# Editing a helical minibinder against a GNAT acetyltransferase

The starting design was a helical minibinder of 64 residues that had no well-defined position on its target, a GNAT family N-acetyltransferase from Comamonadaceae.

Target sequence: MNAAPPYLIRPALPEDAAGIAQLLHDIGWFKAYETHSAAQNTEAVQALLDELQAGPERSLMLVAQDAQQHIHGYCAVHWLPVAVLQGWEAYVSELFVAEAARGAGLGQQLLDAATQAARERHCIRIWLVNNRERPSYVRGFYSQQGWSEQAEMARFVLPL

Starting binder: MTIIEVIARAFKLAFKLSGLKGIDAVPKVFYKVLRRRGMDKKEAKKLVKKFAKEFKEEEKKKKK

This is the structural model for those sequences.
């Protein structure tokens, strides 16, 4: 019998707002999380989780927690109807892992969980966008897990 | 859907995502969340045990 895994991956609940906010703050990439108080960041995440609870059929937020109940990873997945495919697809919009947990395969575990959730939701496919200049792309993080790049696709952004 | 049903649905998925490797950790978190929401101790333990047992039985059928 193997020991339990170091992380439990599960859907986020309203009680997780502070833990998710702390993770995003500690990553250090997000201006709002660095300039706002911990309470403000928690309230912002709480509002999103409350909205998710009120309408869970559009999105799933996954957390990875350790044995001490601390959140070390977060993944956001969205269910999108695609009439052309006569079905649904899953879009992974966010995947974050605490620096201390990097190298332990937590990113792959979160993606595997998102993929399994998509299967449970009966999605036809799952996709994400990966910046070509980031180390994860250069190292082939997604391709090594069997994801295929669709290099002919372009991402267009219009600020509103 | 009631809040208890939302929580139960979330933890049913958590069991599936963790598989048998998570059979100890998932029930502990599930119980804590139910207790936080005001479910009495006996009822929370009964619900958590029910879901864990059902998951184990489902996993045995898949391996047969």
């Amino acid at each position: 019998m193997n020991a339990a895994p170091p992380y439990l991956i599960r859907p986020a609940l309203p009680e997780d707002a502070a833990g998710i906010a702390q993770l995003l703050h500690d990553i250090g990439w997000f201006k709002a999380y660095e300039t706002h108080s911990a309470a403000q960041n928690t309230e912002a995440v709480q509002a999103l989780l409350d909205e998710l609870q009120a309408g869970p059929e559009r999105s799933l937020m996954l957390v990875a927690q350790d044995a001490q109940q601390h959140i070390h990873g977060y993944c956001a997945v969205h269910w999108l109807p695609v009439a052309v495919l006569q079905g649904w697809e899953a879009y992974v919009s966010e995947l974050f892992v605490a620096e201390a947990a990097r190298g332990a395969g937590l990113g792959q575990q979160l993606l595997d969980a998102a993929t399994q959730a998509a299967r449970e939701r009966h999605c036809i496919r799952i996709w994400l966008v990966n910046n070509r200049e980031r180390p994860s792309y250069v190292r082939g993080f997604y391709s090594q897990q069997g994801w295929s790049e669709q290099a002919e696709m372009a991402r267009f952004v219009l600020p509103l | 859907m009631t809040i208890i049903e939302v929580i139960a649905r979330a933890f049913k998925l958590a069991f599936k995502l963790s598989g048998l490797k998570g059979i100890d950790a998932v029930p502990k978190v599930f119980y804590k969340v139910l207790r936080r929401r005001g479910m009495d101790k006996k009822e929370a333990k009964k619900l958590v045990k029910k879901f864990a047992k059902e998951f184990k039985e489902e996993e045995k059928k898949k391996k047969k």

All structures and binding outcomes here were computed, not measured. Each trial edited the template, meaning the best design so far, and was compared with it. Edits always refer to the binder.

## The first two helices

Trial 1 made F11D+R36K, at positions with no reliable contacts yet. Predicted binding dropped. The binder still had no settled position, so contacts could not explain the loss.

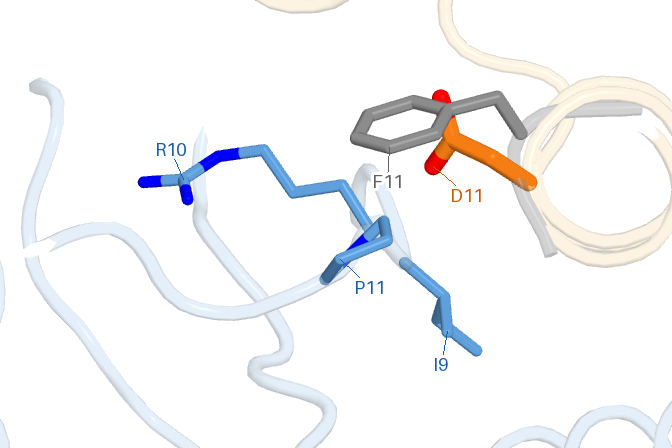
F11D near target I9, R10 and P11, with the old binder laid onto the new pose, the old side chain gray, the new one orange and target residues blue. These views use one predicted model apiece and draw its polar contacts as dashes; only those that persist from model to model count as bonds in the text.

Trial 2 made A10Y, enlarging a first-helix alanine with no defined partner. The binder was predicted to bind better, and this became the template. It now settled onto the target, with Y10 against target P11, L13 and L60. The larger side chain probably reached a nonpolar patch that alanine could not.

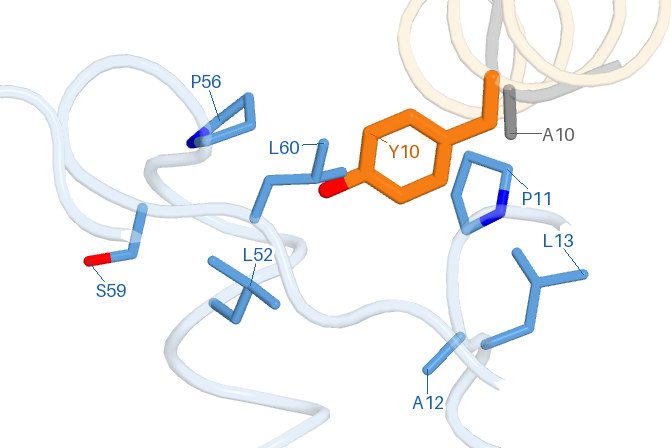
A10Y with target P11, L13, P56 and L60.

Trial 3 made Y10D, removing the ring from that patch. The modeled interface was about as strong as before, and the template kept tyrosine. D10 touched only target L60. The binder shifted, losing the salt bridge from its R9 to target E57 but bringing its I3 and I7 against target P56, which may have compensated.

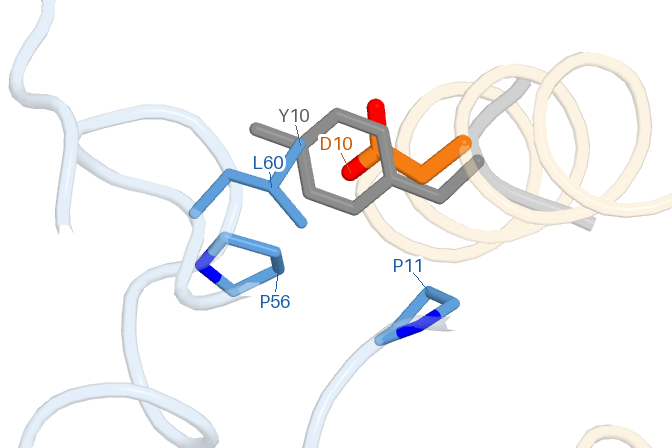
Y10D with target P11, P56 and L60, the old binder laid onto the new pose.

Trial 4 made F30A in the second helix, where phenylalanine rested on target L13. The variant was predicted to attach far less firmly, and it could no longer be placed reliably. The ring likely covered that leucine and may also have braced the binder's helices.

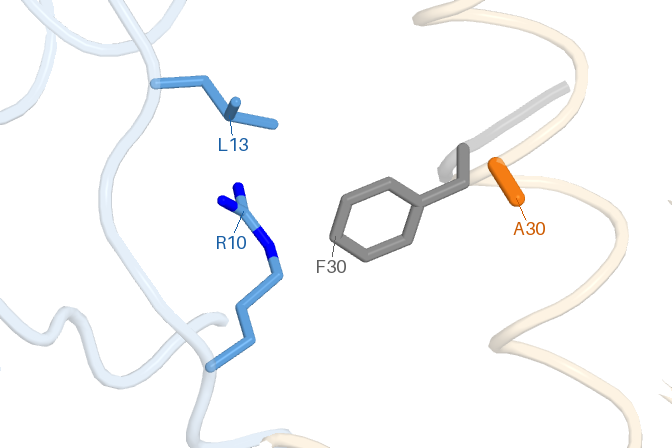
F30A laid onto the earlier pose, with target R10 and L13.

Trial 5 made I3R+Y10V. Binder I3 had only grazed target Q53, while Y10 lay on target P11, L13 and L60. Computed binding fell, and the placement became uncertain. Valine may have been too short for the patch, though the arginine could also have contributed.

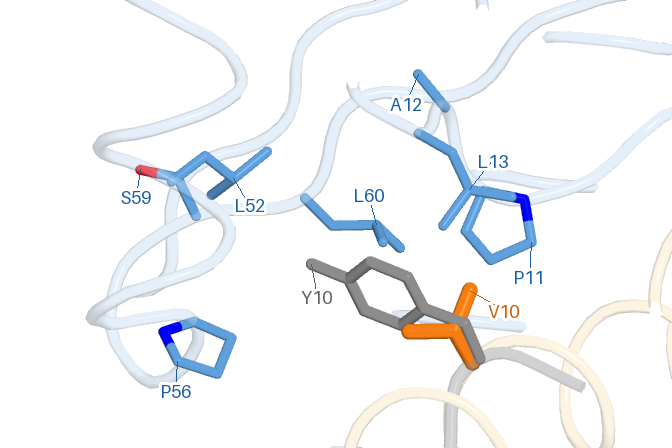
Y10V laid onto the earlier pose, with target P11, L13 and L60.

Trial 6 made V6A+A14I, where valine had touched target P56 and alanine target R10. The binder was predicted to bind far worse, and no dependable pose remained. Shrinking one contact may have left a gap, and enlarging the other may have crowded the target's strand, but neither edit was tested alone.

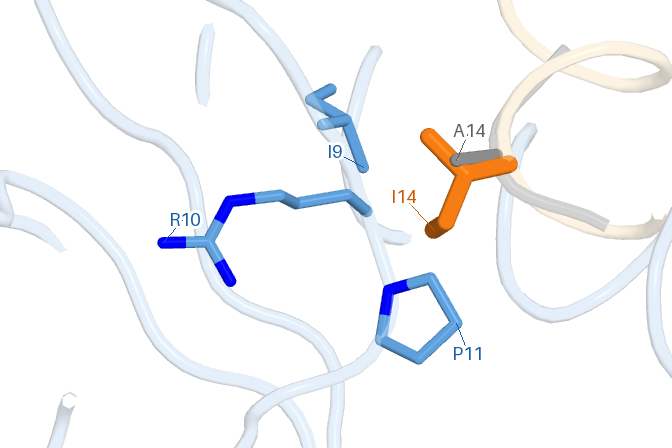
A14I laid onto the earlier pose, with target I9, R10 and P11.

## The helix ends

Trial 7 made K16L+S18N late in the first helix. The lysine had formed a salt bridge with target E120, and the serine had just brushed target L8. The predicted interface became far stronger, and both edits entered the template.

Binder L16 had no steady partner, while N18 lay against target L8 and I9 and hydrogen-bonded to the I9 backbone. The binder also shifted, trading some contact with target P11 for more with P56. Asparagine's longer reach to the strand backbone was a plausible benefit, although the gain belonged to the pair.

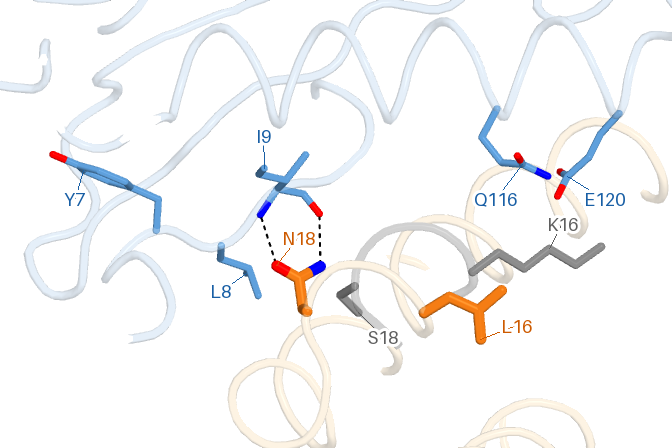
K16L+S18N with target L8, I9, Q116 and E120.

Trial 8 made R36P+R37P late in the second helix. Binder R36 had paired with target E15, and R37 had hydrogen-bonded to the backbone of target Q53. The variant was expected to attach far less firmly, and it lost its defined position. Prolines could supply neither interaction and probably disrupted the helix too.

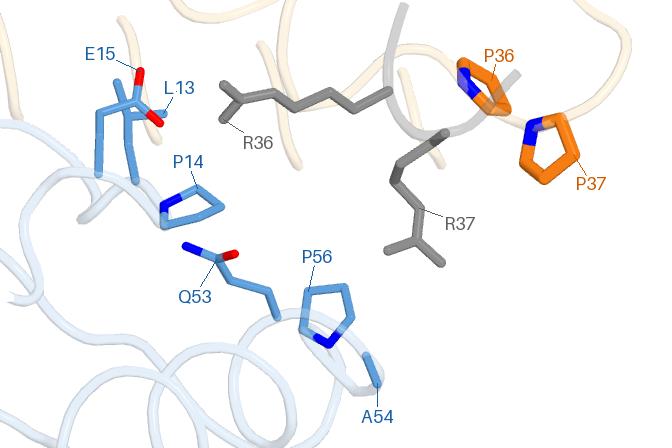
R36P+R37P laid onto the earlier pose, with target E15 and Q53.

## Around target P56 and P11

Trial 9 made V6N+R36G, replacing the valine against target P56 and E57 and the arginine paired with target E15. Predicted binding declined. Binder N6 kept both neighbors and added a hydrogen bond to target R121, while G36 made no lasting contact. The lost salt bridge, glycine's flexibility or added polarity beside the proline could each have outweighed the new bond.

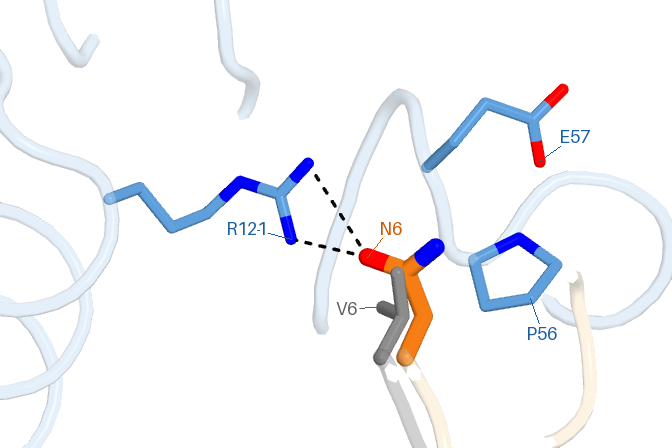
V6N with target P56, E57 and R121.

Trial 10 made V6R alone, at the same contact with target P56 and E57. The modeled binder bound less well. R6 reached the backbone of target L52, Q53 and G55 with hydrogen bonds, but the pose shifted, and binder positions 3, 6 and 7 all left target P56. The polar bonds apparently did not repay the lost nonpolar contact.

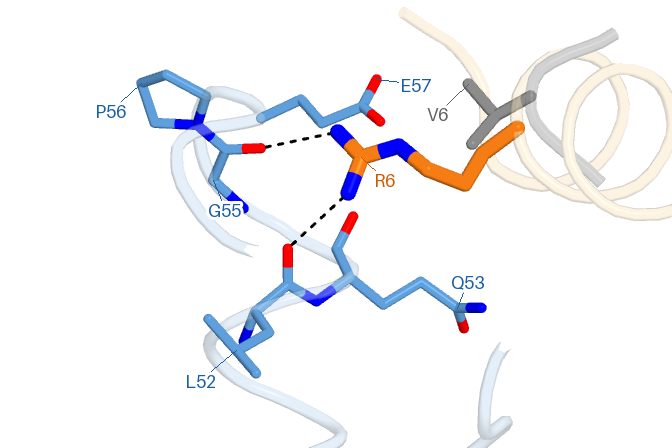
V6R with target L52, Q53, G55 and P56, the old binder laid onto the new pose.

Trial 11 made F11D+L17G. The phenylalanine had leaned on target P11, and the leucine on target I9 and A113. The computed interface became far weaker, with no clear placement. Removing two hydrophobic contacts and putting glycine in a helix were all likely costs, though their shares were unknown.

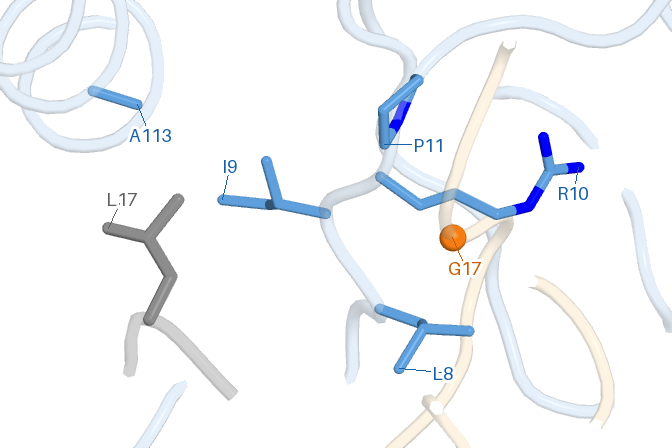
L17G laid onto the earlier pose, with target I9, P11 and A113.

Trial 12 made Y10F. In this template, tyrosine touched target P56, L60 and W79, hydrogen-bonding to W79 and the P56 backbone. The variant was predicted to hold less firmly. F10 lay on target P11, L13 and P56 in a shifted pose, without either bond. Since only the hydroxyl was removed, polarity seemed useful here, which also fitted the earlier tolerance of aspartate.

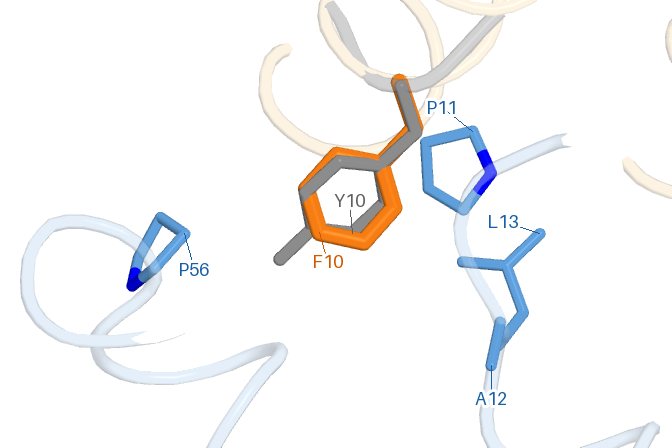
Y10F with target P11, L13 and P56, the old binder laid onto the new pose.

## Along the second helix

Trial 13 made R37W, replacing the arginine bonded to the backbone of target Q53. Predicted binding went down. W37 settled against target A54 and P56, but this added nonpolar contact apparently could not replace arginine's hydrogen bond or charge.

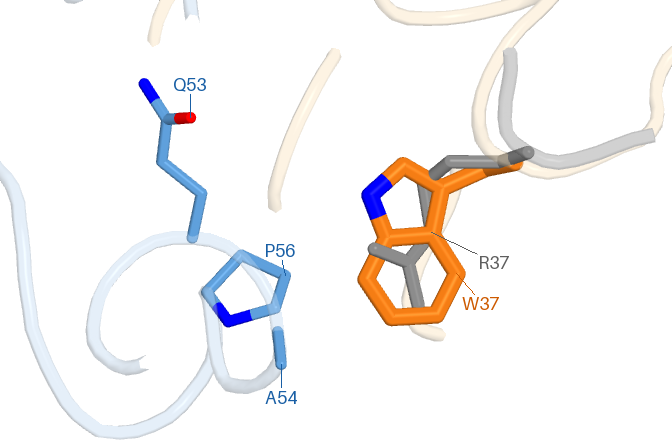
R37W with target Q53, A54 and P56.

Trial 14 made R37L at that same backbone contact. The binder was expected to bind worse. L37 scarcely reached target Q53. With two hydrophobic replacements falling short, the position seemed to prefer a long, polar side chain.

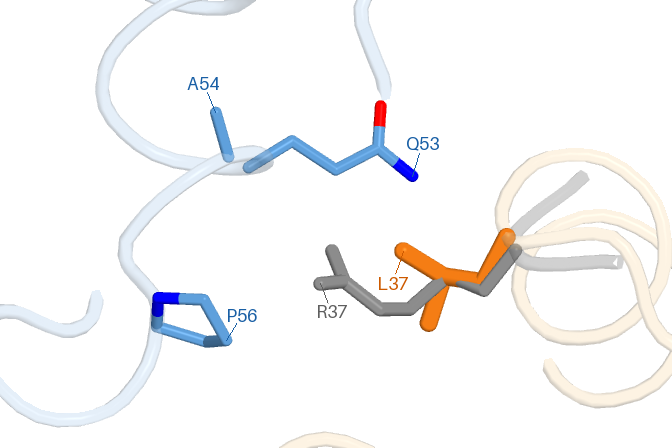
R37L with target Q53, A54 and P56.

Trial 15 made K32N, replacing a lysine that formed a salt bridge with target E15. The predicted interface grew stronger, and the edit joined the template. N32 had no steady partner, but the binder moved. Its R9 regained target E57 and its Y10 returned to target P11 and L13, while its I3 and I7 left target P56. The benefit was probably indirect, with the loss of one salt bridge allowing a better overall fit.

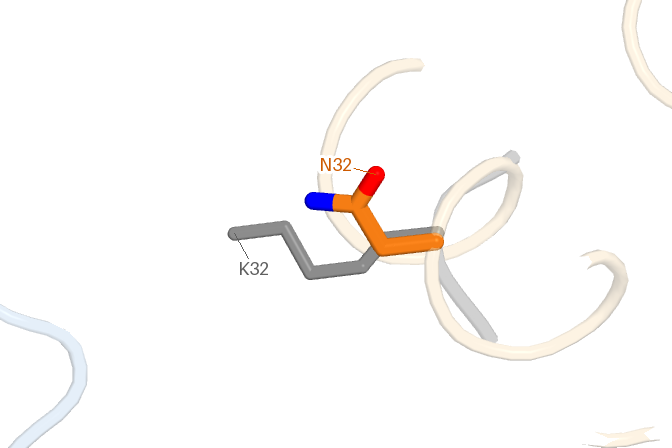
K32N, the old binder laid onto the new pose, with no target residue close enough to draw.

Trial 16 made V29T, where valine lay against target R10. The variant was predicted to attach far less firmly. T29 touched target L8 instead. Despite some gains elsewhere, binder K21, F30 and K62 lost target Y7, L13 and E120, respectively. Threonine is about valine's size, so its hydroxyl probably suited this spot poorly.

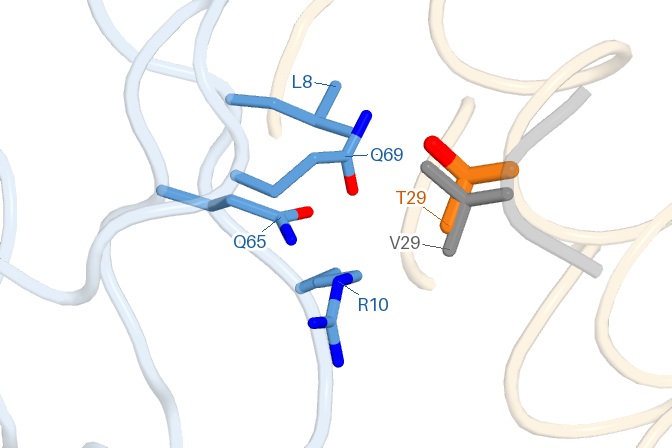
V29T with target L8, R10, Q65 and Q69.

## The early turns of the first helix

Trial 17 made V6R on the updated template, where valine touched target P56. Computed binding dropped sharply. R6 again bonded to the backbone of target L52, Q53 and G55, while binder K21 lost target Y7 and binder K62 lost target E120. Accommodating the long side chain may have loosened distant contacts.

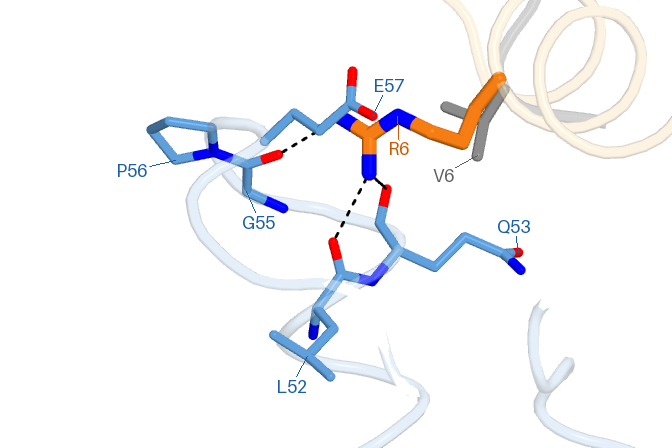
V6R with target L52, Q53, G55 and P56.

Trial 18 made R9F+Y10G. The arginine had paired with target E57, and the tyrosine had covered target P11 and L13. The binder was predicted to bind far worse and had no reliable placement. Losing the salt bridge, losing the ring or weakening the helix with glycine could all have mattered.

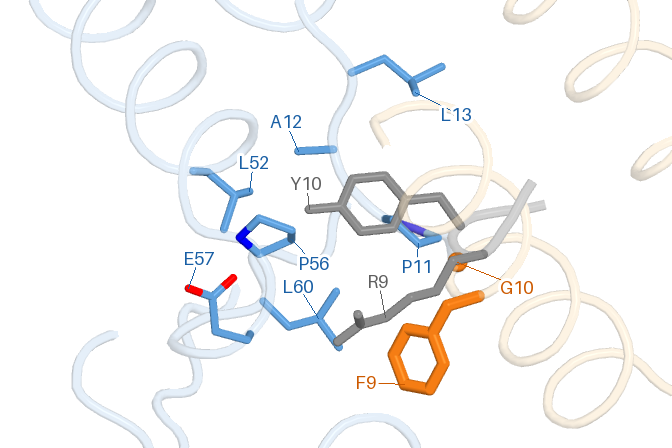
R9F+Y10G laid onto the earlier pose, with target P11, L13 and E57.

## The whole interface

The best design carried A10Y+K16L+S18N+K32N. It was predicted to bind far better than the start, with a confidently modeled interface.

Final binder: MTIIEVIARYFKLAFLLNGLKGIDAVPKVFYNVLRRRGMDKKEAKKLVKKFAKEFKEEEKKKKK

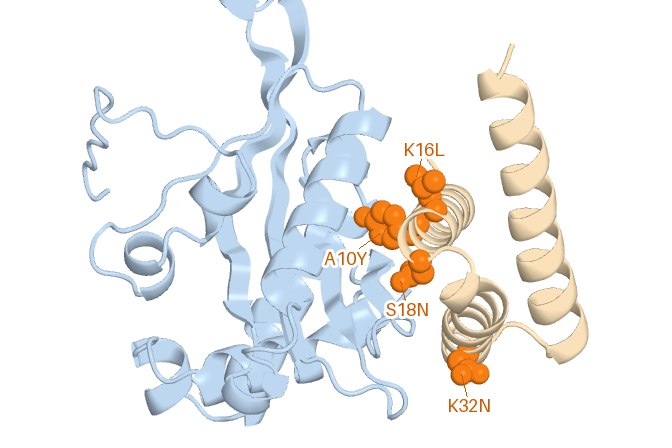
The final complex, with the target pale blue, the binder pale orange and side chains that differ from the start as orange spheres.

The predictions favored a largely hydrophobic face across the target's L8 to L13 stretch and the neighboring helices. On the binder's first helix, that meant compact V6 against target P56 and Y10, with both ring and hydroxyl, against target P11 and L13. Binder L13, A14 and L17 extended this face, though none was tested alone. On the second helix, nonpolar V29 suited target R10 and bulky F30 suited target L13.

Around that face, the favored design placed polar groups. Binder N18 and K21 bonded to the backbone of target I9 and Y7, and binder R9, R37 and K62 paired with target E57, E15 and E120. Of these, only R37 was tested alone, and N18 was favored together with L16. At binder position 32, neutral asparagine was preferred to lysine.

The predictions argued against arginine at binder position 6, threonine at 29, alanine at 30 and hydrophobic residues at 37, and against every combination that put proline or glycine into these helices. An extra hydrogen bond or salt bridge did not by itself ensure better predicted binding when the surrounding fit changed.